Recognition of a polar helical surface on an ArsR family regulator

A surface rich in serine, threonine and charged side chains poses a hard problem for a binder. Its polar groups are already well served by water, and whatever covers them must repay the hydration they lose. Such a site, mostly helical and with only scattered valine and alanine, was presented by a DNA-binding transcriptional regulator of the ArsR family from Alphaproteobacteria. Every structure and binding outcome described here was computed rather than measured.

The target sequence was: MSSADTEKTVEQLSALAQTTRLAVFRMLVQAGPTGMAAGQIGERLGVAKNTLSSHLSVLQHAGLIGRRRDGRNLIYGVRIDEVAGLIRVLVQDCCGGHPEVCAPIRDLTPTD

The starting design, a minibinder of 90 residues, was: PSEKERRMRRLGRRMLEKLEKAREKYAKNERLRKIAEEAIKHLKRFIETLSEEDWRKVKKLFFKLANRAESEELIEAMELFEEIEELLEQ

Modelled complex:
């Protein structure tokens, strides 16, 4: 794993290591490709607009979420490719010598 | 200097003020203090140069700090950061 890959992984993990940011991330995962507007997220979590905007910026800078324009609204969603890459980094060493560590995780994926 | 450049320097100085206040809260956290000091150093250089290279360094260090710390000053600094980003996009 390259030095750049390590730095990105640490940044992504650090972005998730905060209660509100983890809650936002999980909510966006559950929303799927549809995503959610910042107002919807703030209402559901009871978080002030400026505080939420800061958390969204941190998650977006880490590459874990993206935003798209839908008319006049900005919609946030999880970047699936980035999340898959993060998970791959966390489990990649299991294939190198200890597949028993990954066995419980592989049972969670529907595609085998 | 253009009006865009004058505005960017004004916003940069306000952001610097917020980062300096946030740094004061990290007196006992050497890691956060060092990240904040480095961000402040490059922000001062950006205010002088308005260069994309200096801003890139500010952005990296600011999010490294924002990723690890929370304060009213950092929330305010994020708002100023986004205004500067918008001006740079023009």
């Amino acid at each position: 794993m390259s030095s750049a890959d390590t730095e990105k992984t640490v940044e992504q993990l650090s972005a998730l290591a905060q209660t509100t940011r983890l809650a936002v991330f999980r909510m966006l995962v559950q929303a799927g490709p549809t995503g959610m507007a910042a107002g919807q997220i703030g209402e559901r979590l009871g978080v002030a607009k400026n505080t939420l905007s800061s958390h969204l910026s941190v998650l977006q800078h880490a590459g874990l979420i993206g935003r798209r324009r839908d008319g006049r609204n900005l919609i946030y969603g999880v970047r699936i490719d980035e999340v898959a890459g993060l998970i791959r980094v966390l489990v990649q060493d299991c294939c190198g010598g200890h597949p028993e560590v990954c066995a419980p995780i592989r049972d969670l994926t529907p595609t085998d | 200097p253009s009006e865009k450049e004058r505005r960017m320097r004004r916003l940069g100085r306000r952001m610097l003020e917020k980062l300096e206040k946030a740094r004061e809260k990290y007196a006992k956290n050497e890691r956060l203090r060092k990240i904040a000091e480095e961000a402040i150093k490059h922000l001062k250089r950006f205010i002088e140069t308005l260069s994309e290279e200096d801003w890139r360094k500010v952005k990296k260090l600011f999010f490294k700090l924002a990723n690890r710390a929370e304060s009213e000053e950092l929330i305010e600094a994020m708002e100023l950061f986004e205004e500067i980003e918008e001006l740079l996009e023009q």

The binder met the target with its third and fourth helices and the loop between them. Each step made a substitution in the best design so far, called the incumbent, and was judged against it.

The first step, p.Phe63His, altered a ring in the binder's third helix that rested against target Ser57, Val58 and His61. After the substitution, the binder was predicted to hold the target far more loosely than the incumbent did, and the change was dropped. No reliable bound arrangement emerged. Histidine is smaller and more polar than phenylalanine, and probably made a poor cover for the valine.

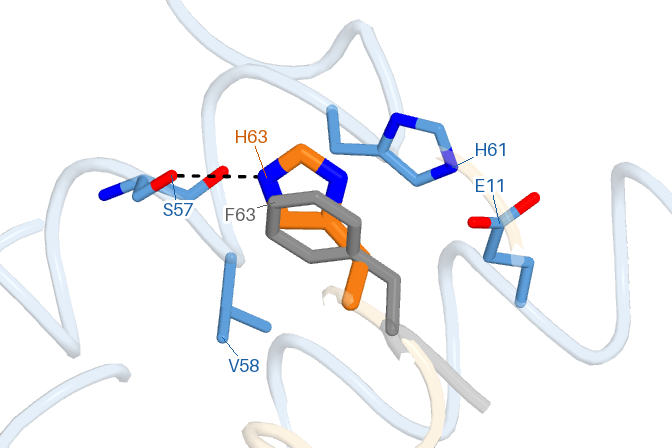
The substitution p.Phe63His, with the old side chain in gray, the new one in orange, and target Glu11, Ser57, Val58 and His61 in blue. In every panel, a dashed line is a polar contact in that particular model; the discussion ignores those that don't recur across predictions.

In the same helix, p.Arg68Lys replaced an arginine that only grazed target Val10 and Ser14. Its main predicted effect was a weaker interaction, and arginine stayed. Lysine kept only the faint contact with Ser14. The longer reach of arginine may have mattered, though contacts this slight explained little.

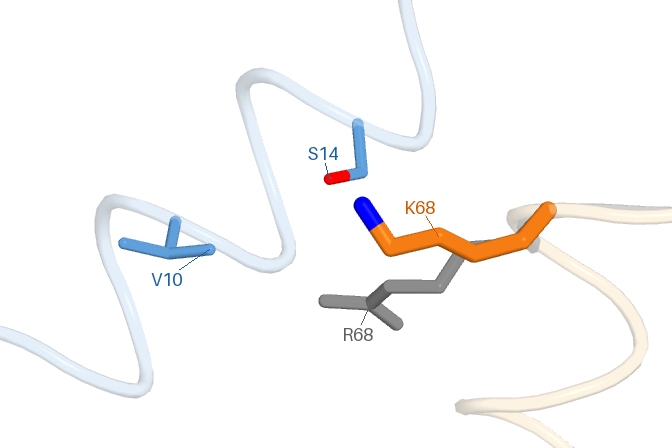
The substitution p.Arg68Lys beside target Val10 and Ser14.

In the fourth helix, p.Ile75Gln changed a residue lying against target Asn50 and Thr51. The modelled result was a probable loss of affinity, so the incumbent stood. Glutamine formed a hydrogen bond to Thr51 but gave up the packing. A bond made in competition with water was apparently worth less than the nonpolar contact it displaced.

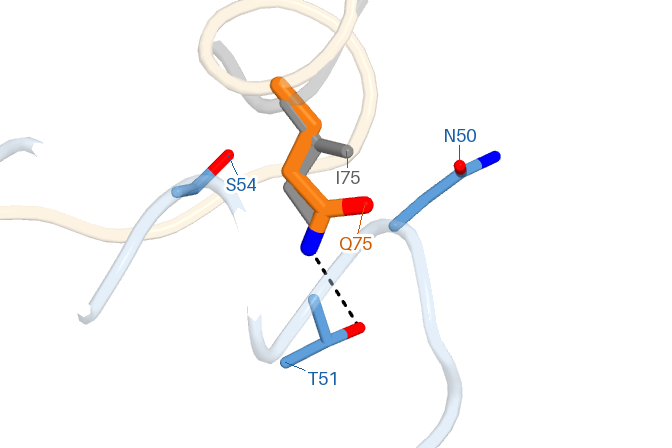
The substitution p.Ile75Gln with target Asn50, Thr51 and Ser54.

One turn along, p.Glu79Asn replaced a glutamate that brushed target Asn50. With this change, the predicted hold was looser than the incumbent's, and the variant was set aside. Asparagine still brushed Asn50, while the distant salt bridge from binder Lys60 to target Glu7 disappeared. That loss may have contributed, but the local contacts offered no explanation.

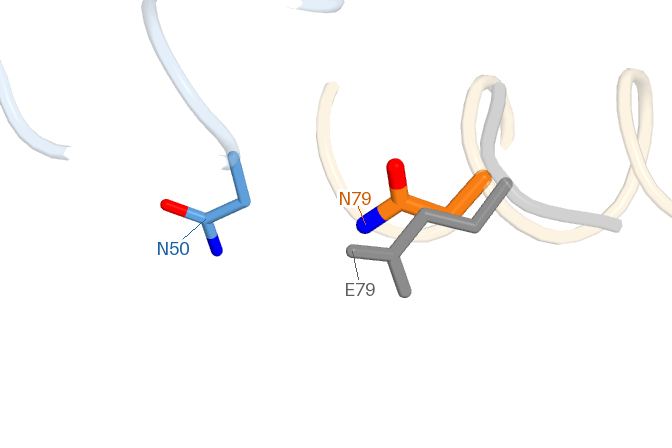
The substitution p.Glu79Asn near target Asn50.

The substitution p.Met78Ile altered a fourth-helix side chain that lay across target Ser54 and Ser57. It was predicted to weaken the interaction and was not kept. Isoleucine reached only Ser54, and other contacts shifted. Binder Ile75 moved from target Thr51 to Ser54, and binder Asn67 lost its packing with target Val58. Binder Lys64 gained a salt bridge to target Glu7, and binder Phe81 met target His61. The shorter, branched side chain seemed to impose a different fit whose gains did not cover its losses.

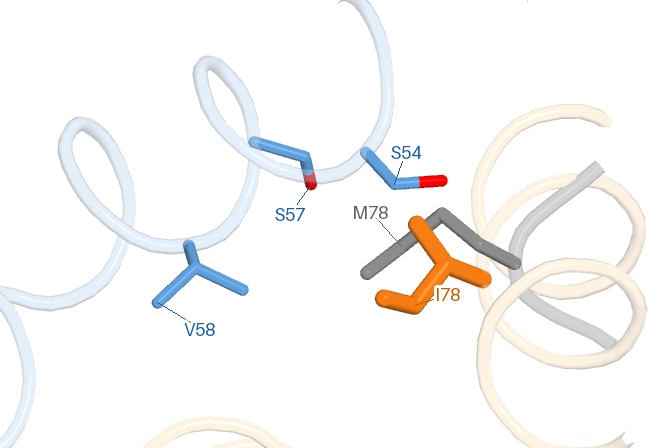
The substitution p.Met78Ile with target Ser54, Ser57 and Val58.

In the binder's loop, p.Glu70Ser replaced a glutamate that both lay against target Gln18 and hydrogen-bonded to it. The calculation pointed to a large loss of affinity, and glutamate was retained. The variant could not be placed on the target with confidence. Serine was probably too short to reach Gln18, and it also lacked the negative charge.

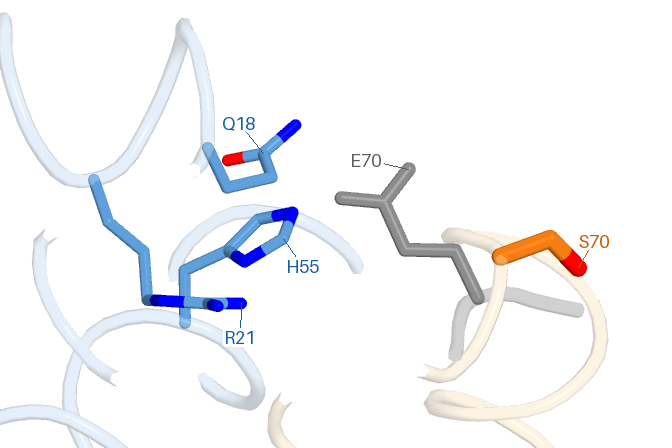
The substitution p.Glu70Ser with target Gln18, Arg21 and His55.

The step p.Phe63Tyr added a hydroxyl to the ring covering target Ser57, Val58 and His61. Afterwards the binder was expected to grip less tightly than the incumbent, which remained in place. Tyrosine touched the same residues, so the contacts did not account for the decline. Taken with the histidine result, it suggested that polarity on this ring carried a cost.

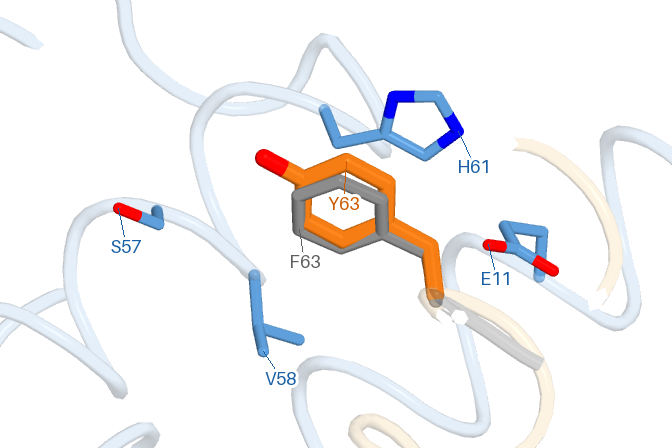
The substitution p.Phe63Tyr with target Glu11, Ser57, Val58 and His61.

In the third helix, p.Lys60Arg exchanged a lysine that formed a salt bridge with target Glu7. It left the predicted interaction essentially alone and was not carried forward. Arginine made only glancing contact with Glu7. Either the bridge was worth little, as exposed ion pairs often are, or a nearby positive charge sufficed.

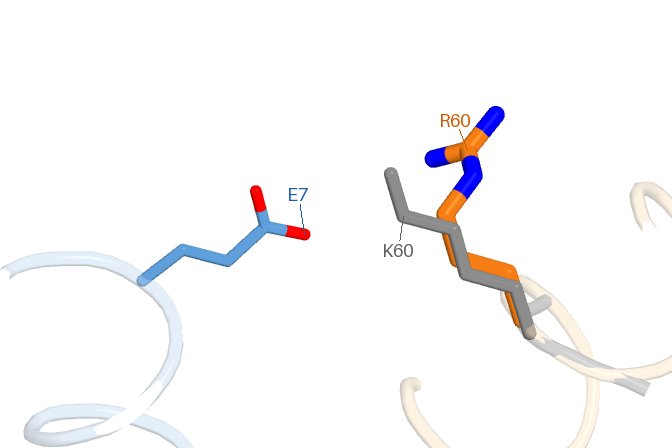
The substitution p.Lys60Arg near target Glu7.

In the fourth helix, p.Glu82Tyr replaced a hydrogen-bonding partner of target Ser57. The prediction read as a likely loss of affinity, and the change was discarded. Tyrosine preserved a hydrogen bond to Ser57 and added packing against it. The cause therefore lay outside the visible contacts, perhaps in the ring's bulk or the missing charge.

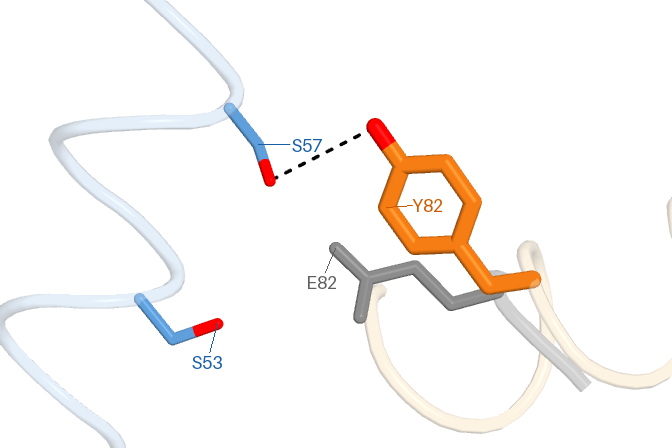
The substitution p.Glu82Tyr beside target Ser53 and Ser57.

With p.Met78Ser, serine took the place of the methionine spanning target Ser54 and Ser57. The resulting binder was modelled as holding on much more loosely than the incumbent, and methionine stayed. No dependable complex was obtained. So short a side chain presumably left a gap between the two proteins.

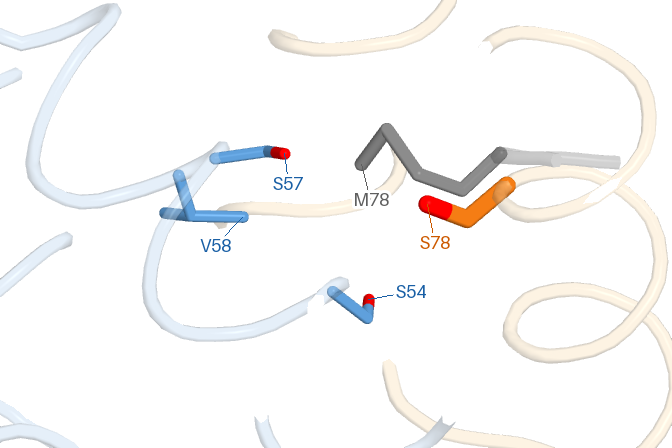
The substitution p.Met78Ser with target Ser54, Ser57 and Val58.

The substitution p.Glu70Arg reversed the charge of the loop residue bonded to target Gln18. It greatly weakened the predicted interaction and was rejected. The binder's position became uncertain, leaving no new contacts to interpret. Repulsion from nearby target Arg21 was plausible, although serine had already suggested that losing glutamate was damaging in itself.

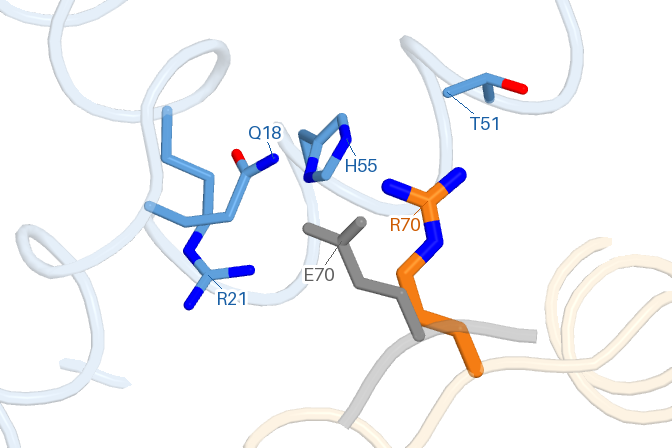
The substitution p.Glu70Arg with target Gln18, Arg21, Thr51 and His55.

The step p.Asn67Gly removed a third-helix side chain that hydrogen-bonded to the backbone of target Glu11 and Ala15 and nestled against Ser14, Ala15 and Val58. The computed verdict was probably no real difference in affinity, and the incumbent was kept. Only an existing hydrogen bond from this residue's backbone to target Arg21 survived. Asparagine's contacts apparently brought little net benefit, perhaps because burying its amide cost about as much as they returned.

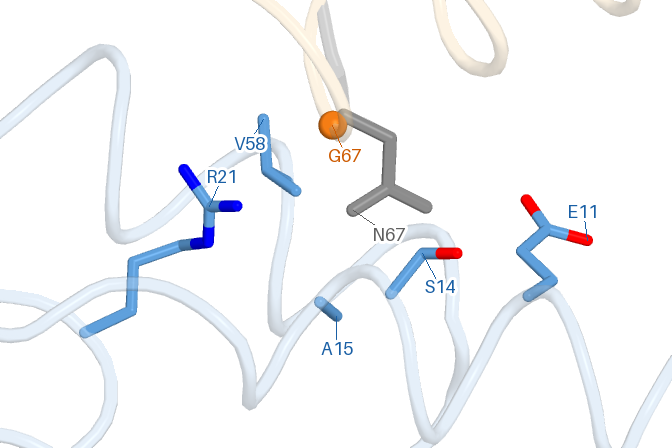
The substitution p.Asn67Gly with target Glu11, Ser14, Ala15, Arg21 and Val58.

Back in the loop, p.Glu70Lys put an amine where the carboxylate had engaged target Gln18. After this exchange, the predicted hold was far looser than the incumbent's, and the variant went no further. No trustworthy binding geometry was found. Lysine had ample length, but its charged amine could not accept a hydrogen bond, and it was probably ill suited to the neighborhood of target Arg21.

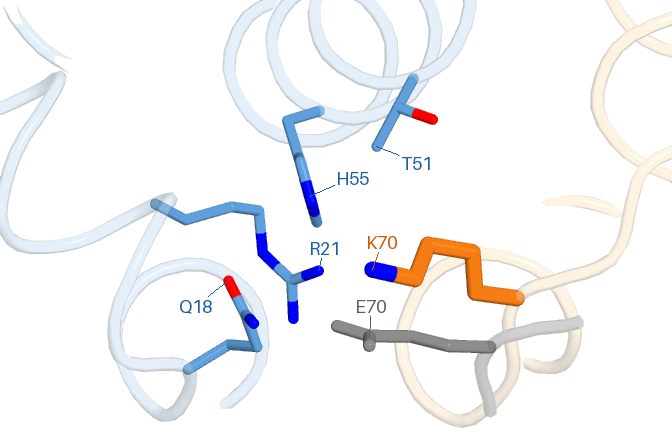
The substitution p.Glu70Lys with target Gln18, Arg21, Thr51 and His55.

At the same position, p.Glu70Asn offered target Gln18 a neutral amide in place of its glutamate partner. The predicted consequence was a much weaker interaction, and glutamate again remained. The model gave no convincing placement for the binder. Hydrogen-bonding ability alone thus seemed insufficient without glutamate's reach, its charge, or both.

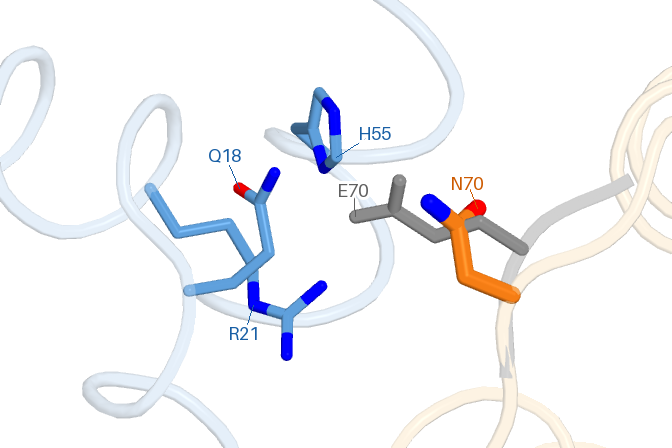
The substitution p.Glu70Asn with target Gln18, Arg21 and His55.

The substitution p.Glu82Pro replaced the fourth-helix glutamate bonded to target Ser57. The prediction indicated a steep fall in affinity, so the incumbent was unchanged. The bound structure was left unresolved. Proline could not supply the side-chain hydrogen bond and, lacking a backbone amide hydrogen, probably disturbed the helix that also carried binder Ile75 and Met78.

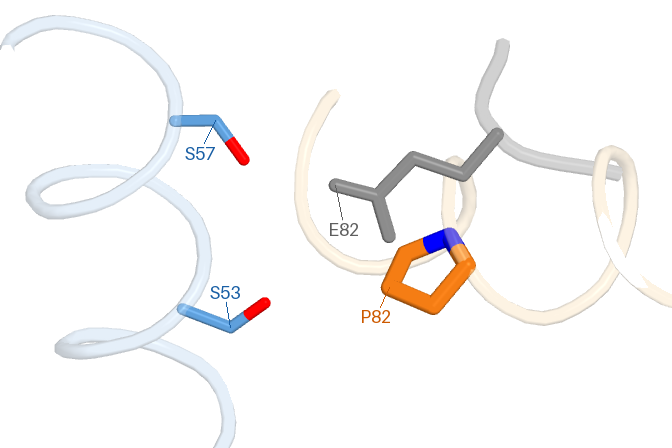
The substitution p.Glu82Pro beside target Ser53 and Ser57.

With p.Met78Gln, an amide of similar length replaced the methionine resting on target Ser54 and Ser57. The binder was then expected to hold on far less tightly than the incumbent, and the change was abandoned. No well-defined complex resulted. Since isoleucine had cost less than either serine or glutamine, the position appeared to need nonpolar character first and methionine's shape second.

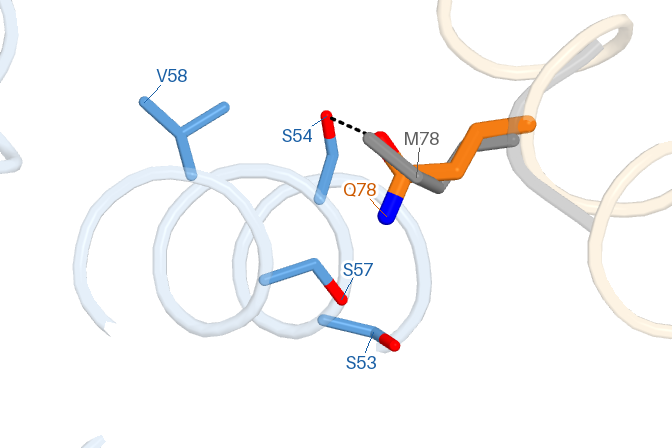
The substitution p.Met78Gln with target Ser53, Ser54, Ser57 and Val58.

In the second helix, p.Ile35Tyr changed a residue with no sustained target contact. It was predicted to strengthen the interaction, and this variant became the incumbent. Tyrosine made no lasting contact either, but a salt bridge appeared between binder Lys64 and target Glu7. The ring may have adjusted how the binder's helices sat together. The bridge alone was an uncertain explanation, since it had also appeared with p.Met78Ile.

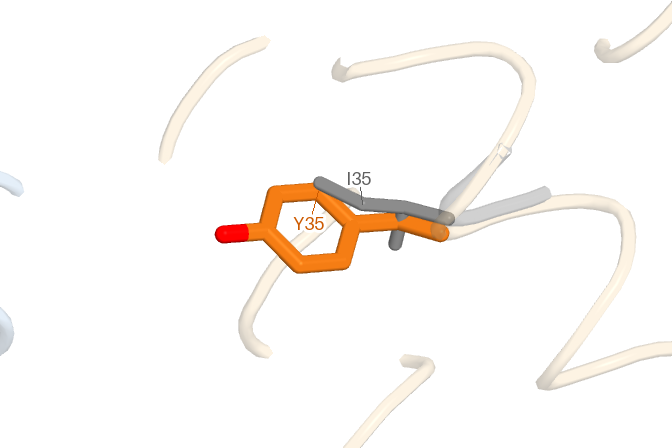
The substitution p.Ile35Tyr, with no target residue close enough to be drawn.

On the design carrying Tyr35, p.Glu79Gln neutralized the glutamate that skimmed target Asn50. The modelled affinity was probably no different, and the substitution was not adopted. Glutamine formed a hydrogen bond to Asn50, which may merely have replaced bonds to water. Its being tolerated, where asparagine had not been, hinted that length mattered more than charge, although the two were tested on different incumbents.

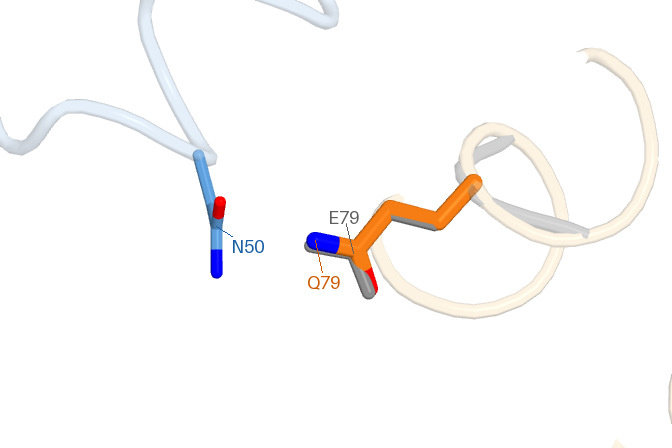
The substitution p.Glu79Gln near target Asn50.

The step p.Asn67Ala replaced an asparagine that, in this incumbent, lay against target Ser14 and Ala15 and hydrogen-bonded to the Glu11 side chain and the backbone of Glu11 and Ala15. After the substitution, the binder was predicted to hold the target far more tightly, and it became the new incumbent. Alanine kept the packing against Ser14 and the backbone hydrogen bond to target Arg21. Like glycine, it avoided burying an amide, but it also offered a methyl group and a strong preference for helix, which plausibly explained why only alanine brought a gain.

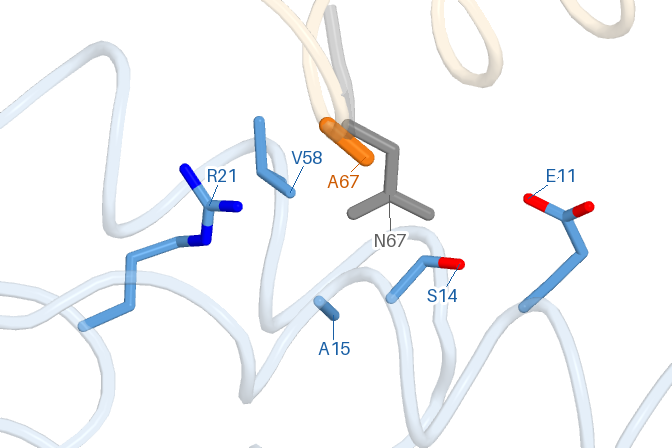
The substitution p.Asn67Ala with target Glu11, Ser14, Ala15, Arg21 and Val58.

The best design overall was p.Ile35Tyr + p.Asn67Ala, predicted to bind far better than the starting design and modelled with a confident interface. Its sequence was: PSEKERRMRRLGRRMLEKLEKAREKYAKNERLRKYAEEAIKHLKRFIETLSEEDWRKVKKLFFKLAARAESEELIEAMELFEEIEELLEQ

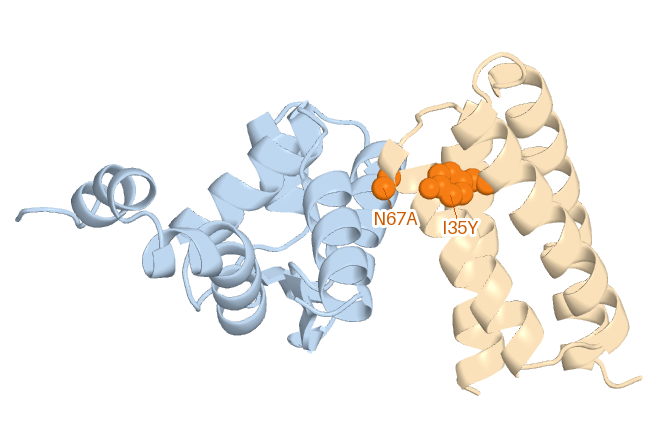
The whole final complex, with the target in pale blue, the binder in pale orange, and the side chains introduced by p.Ile35Tyr + p.Asn67Ala as orange spheres.

Polar as this surface was, the predictions favored covering much of it with nonpolar side chains. They preferred a plain aromatic ring at binder Phe63 over target Ser57, Val58 and His61, a long unbranched chain at binder Met78 across target Ser54 and Ser57, and an aliphatic group at binder Ile75 against target Asn50 and Thr51. At binder position 67 they favored small, helix-forming alanine beside target Ser14, and away from the interface they favored tyrosine at position 35.

Among polar residues, the predictions depended most on binder Glu70 facing target Gln18, and they also preferred binder Glu82 at target Ser57. Basic side chains complemented the target's acidic patch in the final model: binder Lys60 and Lys64 paired with target Glu7, and binder Lys64 and Arg68 with target Glu11. Arg68 also hydrogen-bonded to target Ser14, while binder Lys59, never varied, leaned on target His61. The predictions disfavored polar replacements at binder positions 63, 75 and 78, short neutral or positive residues at 70, lysine at 68, asparagine at 79, and tyrosine or especially proline at 82. They gave no dependable reward for simply adding a hydrogen bond.